The antibody covers a continuous patch on a CRM domain-containing protein from Betaproteobacteria, formed where the start of the chain, one helix, an edge of strand and the tail of the chain come together. CRM domains are known as RNA-binding modules.

Target sequence: MMLNNKQIKALKAEAHHLKTTVSIGSKGITNQVISEITNTINFHELIKIQIQSDTKEDRLKIAKEICQATESEFVQLIGKQAVIFKRKDEESKFSI

Starting antibody, heavy chain (HC) and light chain (LC): VH: DVQLQESGPSLVKPSQTLSLTCSVTGDSITRRPNSWIRKFPGNRLEYMGYVDYSGDTFYNPSLKSRISITRDTSKNQYYLDLNSVTTEDTATYYCANSNMRYWGQGTLVTVSA VL: DIVLTQSPATLSVTPGNSVSLSCRASQSVDYRLHWYQQKSHESPRLLIKYIDFRQSGIPSRFSGSGSGTDFTLSINSVETEDFGMYFCQQGSDSLSTFGGGTKLEIK

A model of the two together, with the target as the first chain:
């Protein structure tokens, strides 16, 4: 699913109050990290993850790789925090 | 798999209303935004507007006085009405779901006297 | 409106060679730049979303790159089924817009 401008604005507003649920350390993206993110996003649908990388370019690349691996949508990257979204097929908390 | 099929007249006279139906299968139209796009002769694509899962609409400002997009959730269909057409509205009309992730086959509508 | 300018308008290539298609935006489109393929008598097909997210079922010879206002679709080792029209599209503004397209044809 691609997110349009209205959807992105709504998700950013919802994400403003989220706390980081998963952190990606110096070891980067591992199978264990992808599995943890997959379980977390399948339950919460909208999550904030911390990416411990020194450059914005690397953090963006990591966030996109995570989205591809978890079949989630990229919402935003602010500093070291990335917001990603994956709507449940059933019983979703989000109407978008 | 989401599938979309446009239906409606292939010929419309100037000043009339162009009315098209998009029939959607494989998912509910209440789950994703549903759009209309048209392709003019010469391969130019124009985004016309959407109806979202809550029933809110957005219309291309160039069409806003003439366009209406509605839906019938019980039939899993959504509709395009374009009023006061001219020959410049001749185009292939596409419906699309999930912000243009999935497209219908397209239907050519010719506006001619 | 955000204007997307695609170049070249037509690109002639011998199968097996690699090509790059350009899309330039009149202002920043952030990450919301997408690429579509449209073959004769078919509807547009989403190839790549968000600059470089190749969609399921799209061959790995397709890749996207770029940032800000300058974007590229690359096709390594063009195959005969790749000929057709390619459009870029932006979803950054409330009004989505498309580029004018690049026709990829056999040399």
């Amino acid at each position: 699913m691609m997110l349009n401008n209205k959807q992105i604005k709504a998700l950013k507003a919802e994400a403003h109050h989220l706390k980081t649920t998963v952190s990606i350390g110096s070891k980067g993206i591992t199978n264990q990290v992808i599995s943890e993110i997959t379980n977390t996003i399948n339950f919460h649908e909208l999550i904030k993850i911390q990416i411990q990388s020194d450059t914005k370019e690397d953090r963006l690349k990591i966030a996109k790789e995570i989205c591809q691996a978890t079949e989630s949508e990229f919402v935003q990257l602010i500093g070291k925090q990335a917001v990603i979204f994956k709507r449940k097929d059933e019983e979703s908390k989000f109407s978008i | 798999d989401v599938q979309l099929q446009e239906s409606g007249p292939s010929l419309v006279k100037p000043s009339q209303t162009l009315s098209l139906t998009c029939s959607v299968t494989g998912d509910s139209i209440t789950r994703r935004p549903n759009s209309w796009i048209r392709k003019f002769p010469g391969n130019r694509l124009e985004y016309m507007g959407y109806v979202d899962y809550s029933g809110d609409t957005f219309y291309n400002p160039s069409l806003k006085s003439r366009i209406s997009i509605t839906r019938d959730t019980s039939k899993n269909q959504y509709y395009l009405d374009l009023n006061s057409v001219t020959t410049e509205d001749t185009a292939t009309y596409y419906c699309a779901n999930s912000n243009m992730r999935y497209w219908g086959q397209g239907t050519l509508v010719t506006v001619s006297a | 409106d955000i204007v997307l300018t695609q170049s070249p308008a037509t690109l002639s290539v011998t199968p097996g060679n690699s090509v790059s298609l350009s899309c330039r935006a009149s202002q920043s489109v952030d990450y919301r730049l997408h690429w579509y393929q449209q073959k004769s008598h078919e509807s547009p097909r989403l190839l790549i979303k968000y600059i470089d997210f190749r969609q399921s079922g799209i061959p790995s010879r397709f890749s996207g790159s770029g940032s800000g206002t300058d974007f590229t679709l690359s096709i390594n080792s063009v195959e005969t089924e790749d000929f057709g029209m390619y459009f870029c599209q932006q979803g950054s503004d409330s009004l989505s817009t498309f580029g004018g397209g690049t026709k990829l044809e056999i040399k």

Every structure and every outcome described here is a computer prediction, not a laboratory measurement, so whether any of these antibodies truly binds is unknown. Residues are numbered sequentially along each chain.

The target's first residues, Met1 to Ile8, lie at the centre of the patch. Met1 and Met2 offer flexible, nonpolar side chains, while Asn4 and Gln7 offer polar ones. Lys6 and Lys64 are positive and Glu73 is negative. Leu60 and Phe74 make a small greasy area, and the tail contributes Arg87, Asp89, Ser95 and Ile96. In the starting model, HC Asp52 and Asp56 pair with Lys6, HC Asn99 reaches Met2, Asn4 and Gln7, and LC Lys49 pairs with Glu73. The starting antibody is the first reference. A variant replaces it only if it ranks higher.

### Variant 1: HC Pro33Thr and LC Ser96Leu

HC Pro33, in CDR-H1, rests against target Gln7. LC Ser96, in CDR-L3, has no lasting contact with the target. The variant carrying both mutations is inferior by the score, by a wide margin, and the reference stands. The model no longer places the antibody dependably, so new contacts cannot be read. Threonine is more polar than proline and leucine is bulkier than serine; either change may disturb the fit, and the pair cannot be separated.

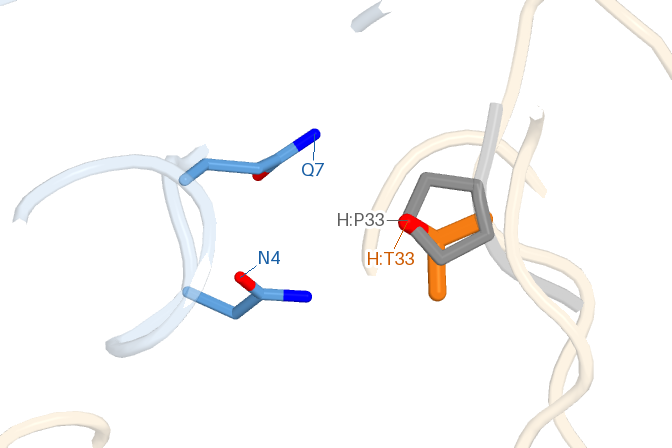
The old side chain of HC Pro33Thr is gray, the new one orange, and target residues Asn4 and Gln7 are blue. Each close-up shows one of several predicted models, with close polar atoms joined by dashes; the description keeps to bonds found in a majority of the models.

### Variant 2: HC Arg32Phe and HC Asn99Gly

HC Arg32, in CDR-H1, packs against target Met1 but lies near Arg87, which is also positive. HC Asn99, in CDR-H3, hydrogen-bonds to the backbone of Met2 and to Asn4 and Gln7, and packs on Met2 and Asn4. With both residues changed, the variant ranks far lower and is not carried forward. No reliable placement emerges. Glycine has no side chain with which to replace asparagine's hydrogen bonds, a likely part of the loss, though the contribution of Phe32 remains unknown.

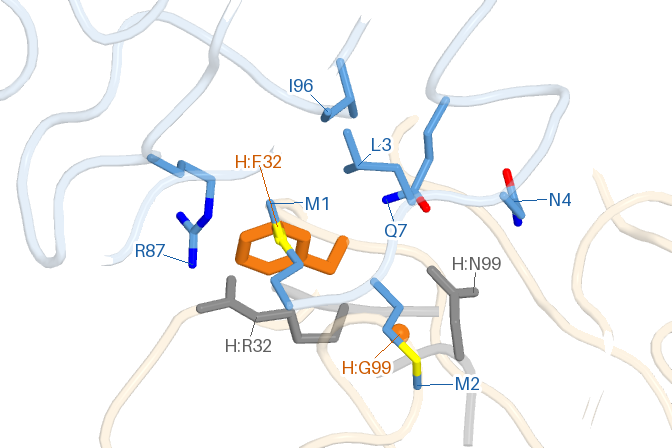
HC Asn99Gly and HC Arg32Phe are shown near target residues Met1, Met2, Asn4, Gln7 and Arg87.

### Variant 3: LC His34Val

LC His34, in CDR-L1, packs against target Met2. Valine here is the only mutation. By the score the variant is much inferior, and the reference is kept. The predicted complex loses its definition, leaving no trustworthy contacts to describe. Because nothing else changes, the drop belongs to this position: valine is smaller and lacks histidine's aromatic ring, so it probably covers Met2 less well.

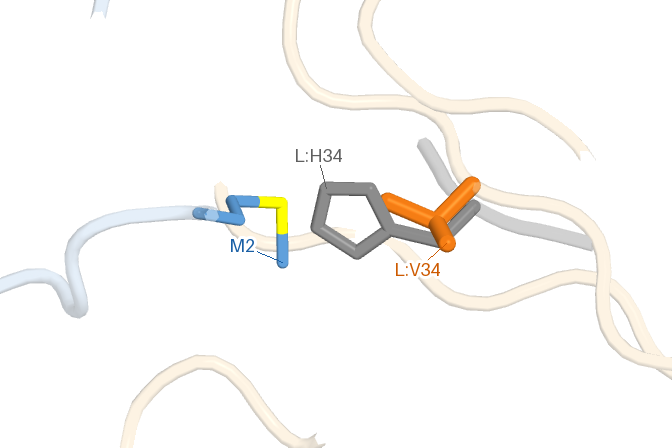
LC His34Val is shown beside target residue Met2.

### Variant 4: HC Arg32Gln and LC Asp93Ser

HC Arg32 returns, still packed on target Met1 and close to the like-charged Arg87. LC Asp93, in CDR-L3, only grazes Asn5. The variant with both mutations ranks higher and becomes the new reference. Gln32 still packs on Met1, and Ser93 makes the same slight contact as before. Removing a positive charge near Arg87 plausibly helps, but Asp93Ser may share the credit.

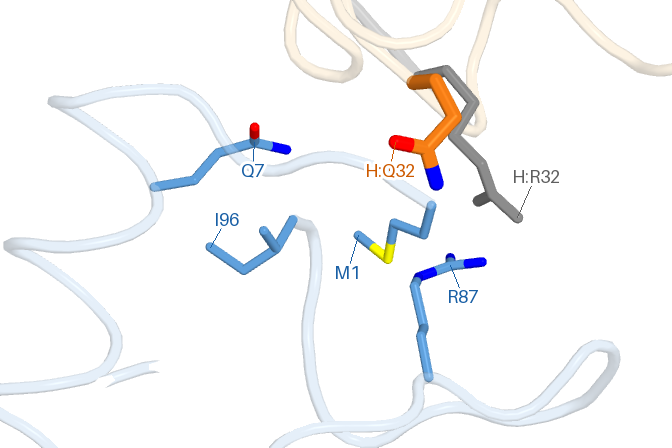
HC Arg32Gln is shown with target residues Met1, Gln7, Arg87 and Ile96.

### Variant 5: LC Phe53Gln and LC Ser93Thr

LC Phe53, in CDR-L2, packs on target Lys64 and Cys67, at the rim of the helix. LC Ser93 lightly touches Asn5. This variant is level with the reference by the score, so the reference does not change. Gln53 finds no lasting partner, and Thr93 behaves like serine. Elsewhere LC Tyr31 gains hydrogen bonds to the backbone of Phe74 and Val75 but stops packing on Leu60, while HC Gln32 loses Met1 and LC Ser92 loses its bond to Asn5. These gains and losses may offset one another.

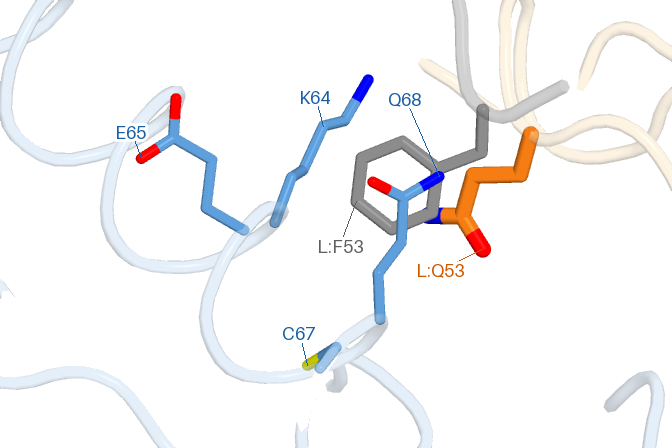
LC Phe53Gln is shown with target residues Lys64, Glu65, Cys67 and Gln68.

### Variant 6: HC Asn99Arg and LC Tyr50His

HC Asn99 holds target Met2, Asn4 and Gln7 as described above. LC Tyr50, in CDR-L2, hydrogen-bonds to Glu73 through its side chain and to Lys64 through its backbone. The variant is inferior by a large margin, and the reference remains. Its binding mode cannot be settled. Arginine is longer than asparagine and charged, so it may not fit the same polar site, but Tyr50His could be equally responsible.

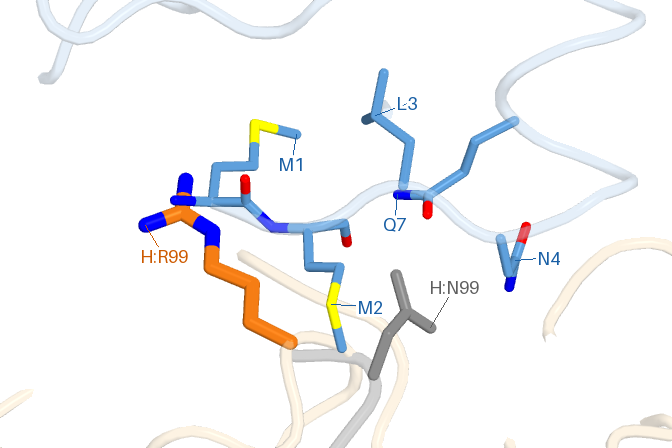
HC Asn99Arg, laid onto the earlier design's pose, is shown near target residues Met1, Met2, Asn4 and Gln7.

### Variant 7: HC Gln32Ile and HC Asp52Tyr

HC Gln32 packs on target Met1. HC Asp52, in CDR-H2, forms a salt bridge with Lys6. Changed together, they give a variant that ranks far below the reference, which is retained. The model offers no dependable arrangement of the two partners. Tyrosine carries no negative charge to pair with Lys6, a probable cost; what isoleucine does is not isolated.

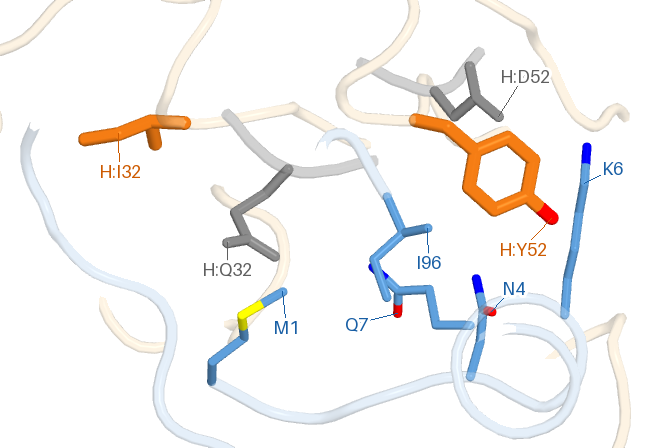
HC Asp52Tyr and HC Gln32Ile are shown with target residues Met1, Asn4, Lys6, Gln7 and Ile96.

### Variant 8: HC Asp56Tyr and LC Phe53Ile

HC Asp56, also in CDR-H2, is the second acid paired with target Lys6. LC Phe53 packs on Lys64 and Cys67. By the score, this variant and the reference are about equal, and the reference stays in place. Tyr56 now packs on Lys6, and Ile53 keeps Lys64 but not Cys67. LC Tyr31 gives up Leu60 and gains a hydrogen bond to the backbone of Val75. Asp52 still supplies a negative charge for Lys6, which may soften the loss of Asp56.

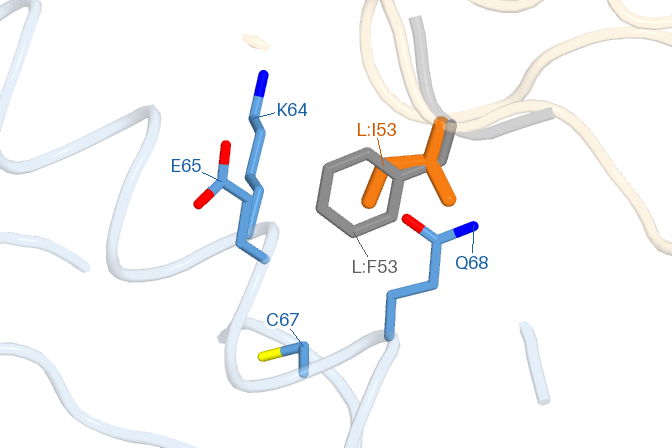
LC Phe53Ile is shown with target residues Lys64, Glu65, Cys67 and Gln68.

### Variant 9: HC Gln32Lys and LC Phe53Ile

HC Gln32 packs on target Met1, and LC Phe53 again covers Lys64 and Cys67. The variant ranks lower, so the reference is unchanged. Lys32 settles on nothing, while Ile53 keeps Lys64. LC Lys49 also loses its hydrogen bond to the backbone of Met1. Since Phe53Ile also occurs in the level variant just before, suspicion falls on Lys32, which restores a positive charge near Arg87.

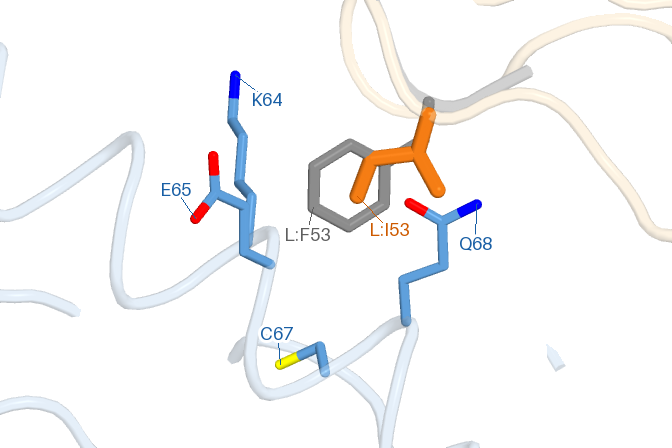
LC Phe53Ile, here combined with a heavy-chain mutation, is shown with target residues Lys64, Glu65, Cys67 and Gln68.

### Variant 10: HC Tyr53Gln

HC Tyr53, in CDR-H2, packs on target Ser95 and Ile96 and hydrogen-bonds to the backbone of Ser95. Glutamine replaces it with no other mutation. The variant is superior by the score and becomes the reference. Yet Gln53 makes only slight contact with Gln7, Ser95 and Ile96. The improvement belongs to this mutation, but the contacts do not explain it.

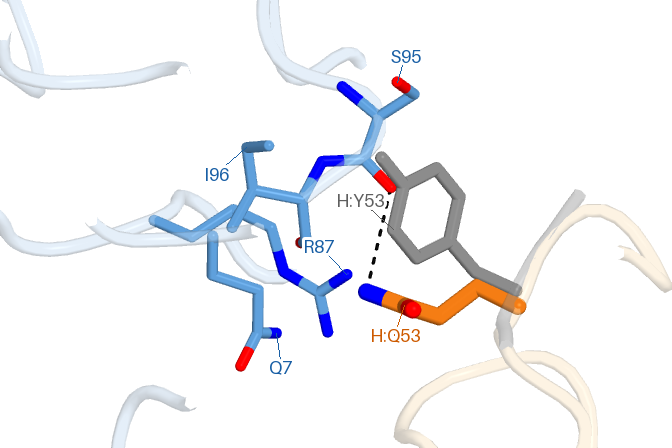
HC Tyr53Gln is shown with target residues Gln7, Arg87, Ser95 and Ile96.

### Variant 11: LC Ser92Asp

LC Ser92, in CDR-L3, uses its backbone to hydrogen-bond with target Asn5. Aspartate is introduced alone. The result is a near tie by the score, and the reference carries on. Asp92 keeps the same backbone bond, while LC Tyr31 exchanges its packing on Leu60 for a hydrogen bond to the backbone of Val75. A contact made by the backbone probably depends little on which side chain is attached.

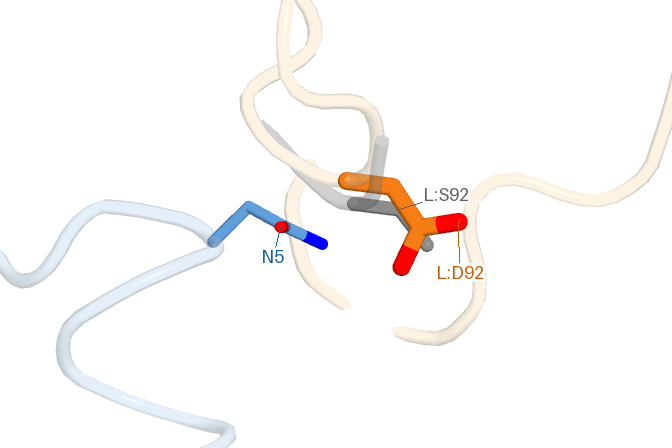
LC Ser92Asp is shown beside target residue Asn5.

### Variant 12: HC Asp56Tyr and LC Ser93Gly

HC Asp56 pairs with target Lys6, and LC Ser93 touches Asn5 lightly. This variant ranks lower, leaving the reference as it was. Tyr56 packs on Lys6, Gly93 still grazes Asn5, and LC Phe53 gains packing on Gln68. Losing a charge pair may matter, but Asp56Tyr also appears in a variant that drew level, so Gly93 or the altered background could be the cause.

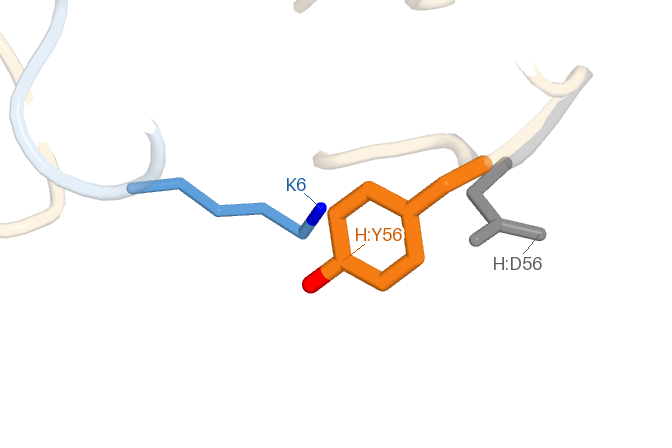
HC Asp56Tyr is shown beside target residue Lys6.

### Variant 13: HC Tyr50Lys and LC Ser92Gly

HC Tyr50, in CDR-H2, lightly touches target Asn4 and Lys6. LC Ser92 makes its backbone bond to Asn5. The variant is greatly inferior by the score and is set aside. No stable interface can be read from the model. Lys50 brings a positive charge towards Lys6, a plausible source of repulsion, though the effect of glycine is not separated.

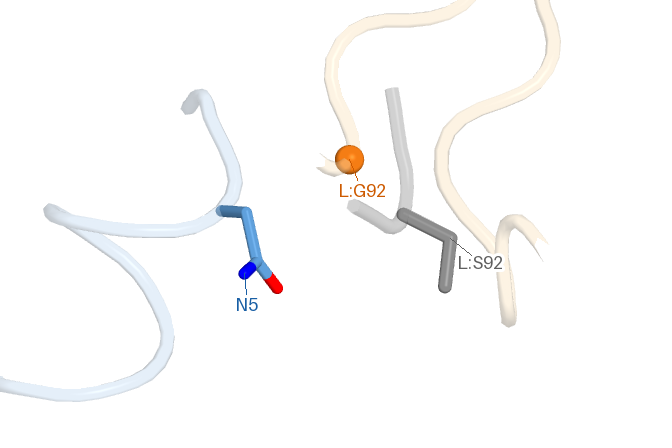
LC Ser92Gly is shown beside target residue Asn5.

### Variant 14: LC Lys49Arg and LC Phe53Tyr

LC Lys49, a framework residue, forms a salt bridge with target Glu73. LC Phe53 packs on Lys64 and Cys67. The variant ranks on a par with the reference, which is kept. Arg49 maintains the salt bridge and packs on Met2, while Tyr53 shifts to Gln68. Arginine keeps the positive charge that Glu73 calls for, which probably explains why little is lost.

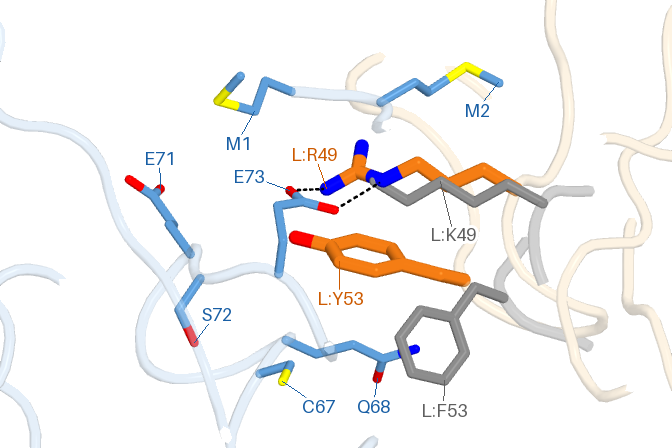
LC Phe53Tyr and LC Lys49Arg are shown with target residues Met2, Cys67, Gln68 and Glu73.

### Variant 15: LC Tyr31Val and LC Phe53Leu

LC Tyr31, in CDR-L1, packs on target Leu60 and Phe74, and LC Phe53 on Lys64 and Cys67. The variant with both mutations ranks higher and is the new reference. Val31 keeps both of tyrosine's contacts, Leu53 keeps Lys64, and LC Tyr50 loses a hydrogen bond to the backbone of Leu3. A small nonpolar side chain plausibly suits the greasy Leu60 and Phe74, but the gain cannot be divided between the two mutations.

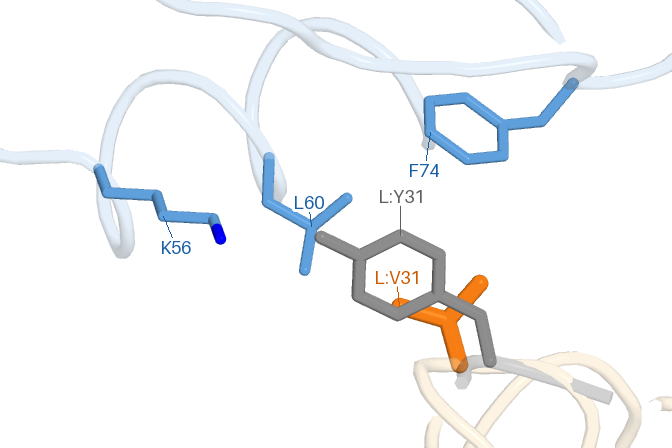
LC Tyr31Val is shown with target residues Lys56, Leu60 and Phe74.

### The final antibody and what the target wants

The last reference is the best overall and ranks far higher than the starting antibody. It carries HC Arg32Gln and Tyr53Gln, and LC Tyr31Val, Phe53Leu and Asp93Ser. Confidence in its modelled interface is moderate.

Final antibody, HC and LC: VH: DVQLQESGPSLVKPSQTLSLTCSVTGDSITRQPNSWIRKFPGNRLEYMGYVDQSGDTFYNPSLKSRISITRDTSKNQYYLDLNSVTTEDTATYYCANSNMRYWGQGTLVTVSA VL: DIVLTQSPATLSVTPGNSVSLSCRASQSVDVRLHWYQQKSHESPRLLIKYIDLRQSGIPSRFSGSGSGTDFTLSINSVETEDFGMYFCQQGSSSLSTFGGGTKLEIK

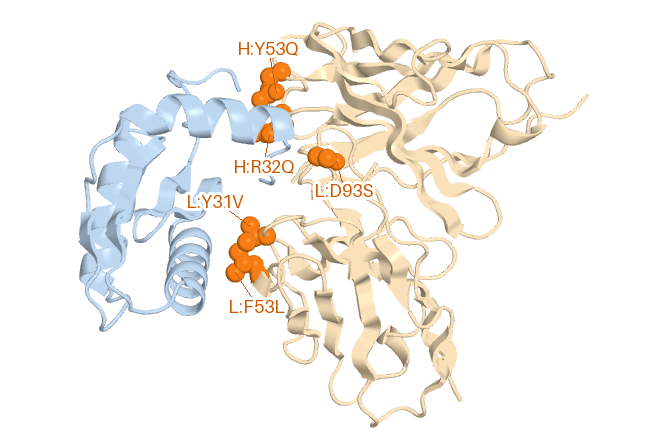
The whole final complex has the target in pale blue, the antibody in pale orange, and the side chains that differ from the start as orange spheres.

The predictions favor keeping the centre of the interface intact. LC His34 against target Met2 is the clearest case, because its replacement by valine alone is costly. HC Asn99, with its compact polar side chain, also looks important: both variants that change it fall far, though each has a second mutation. HC Pro33 and HC Asp52 deserve the same caution on thinner evidence.

Charge should match the target. Lys6 favors acids at HC 52 and 56, with 56 the more tolerant, and Glu73 favors lysine or arginine at LC 49. Near Arg87, a neutral polar residue at HC 32 appears better than a positive one. A lysine at HC 50, close to Lys6, is also best avoided.

The edges allow more freedom. HC 53 favors glutamine over tyrosine, for reasons the contacts leave open. LC 53 accepts several side chains, LC 92 tolerates aspartate, and LC 31 can be a small nonpolar residue facing Leu60 and Phe74.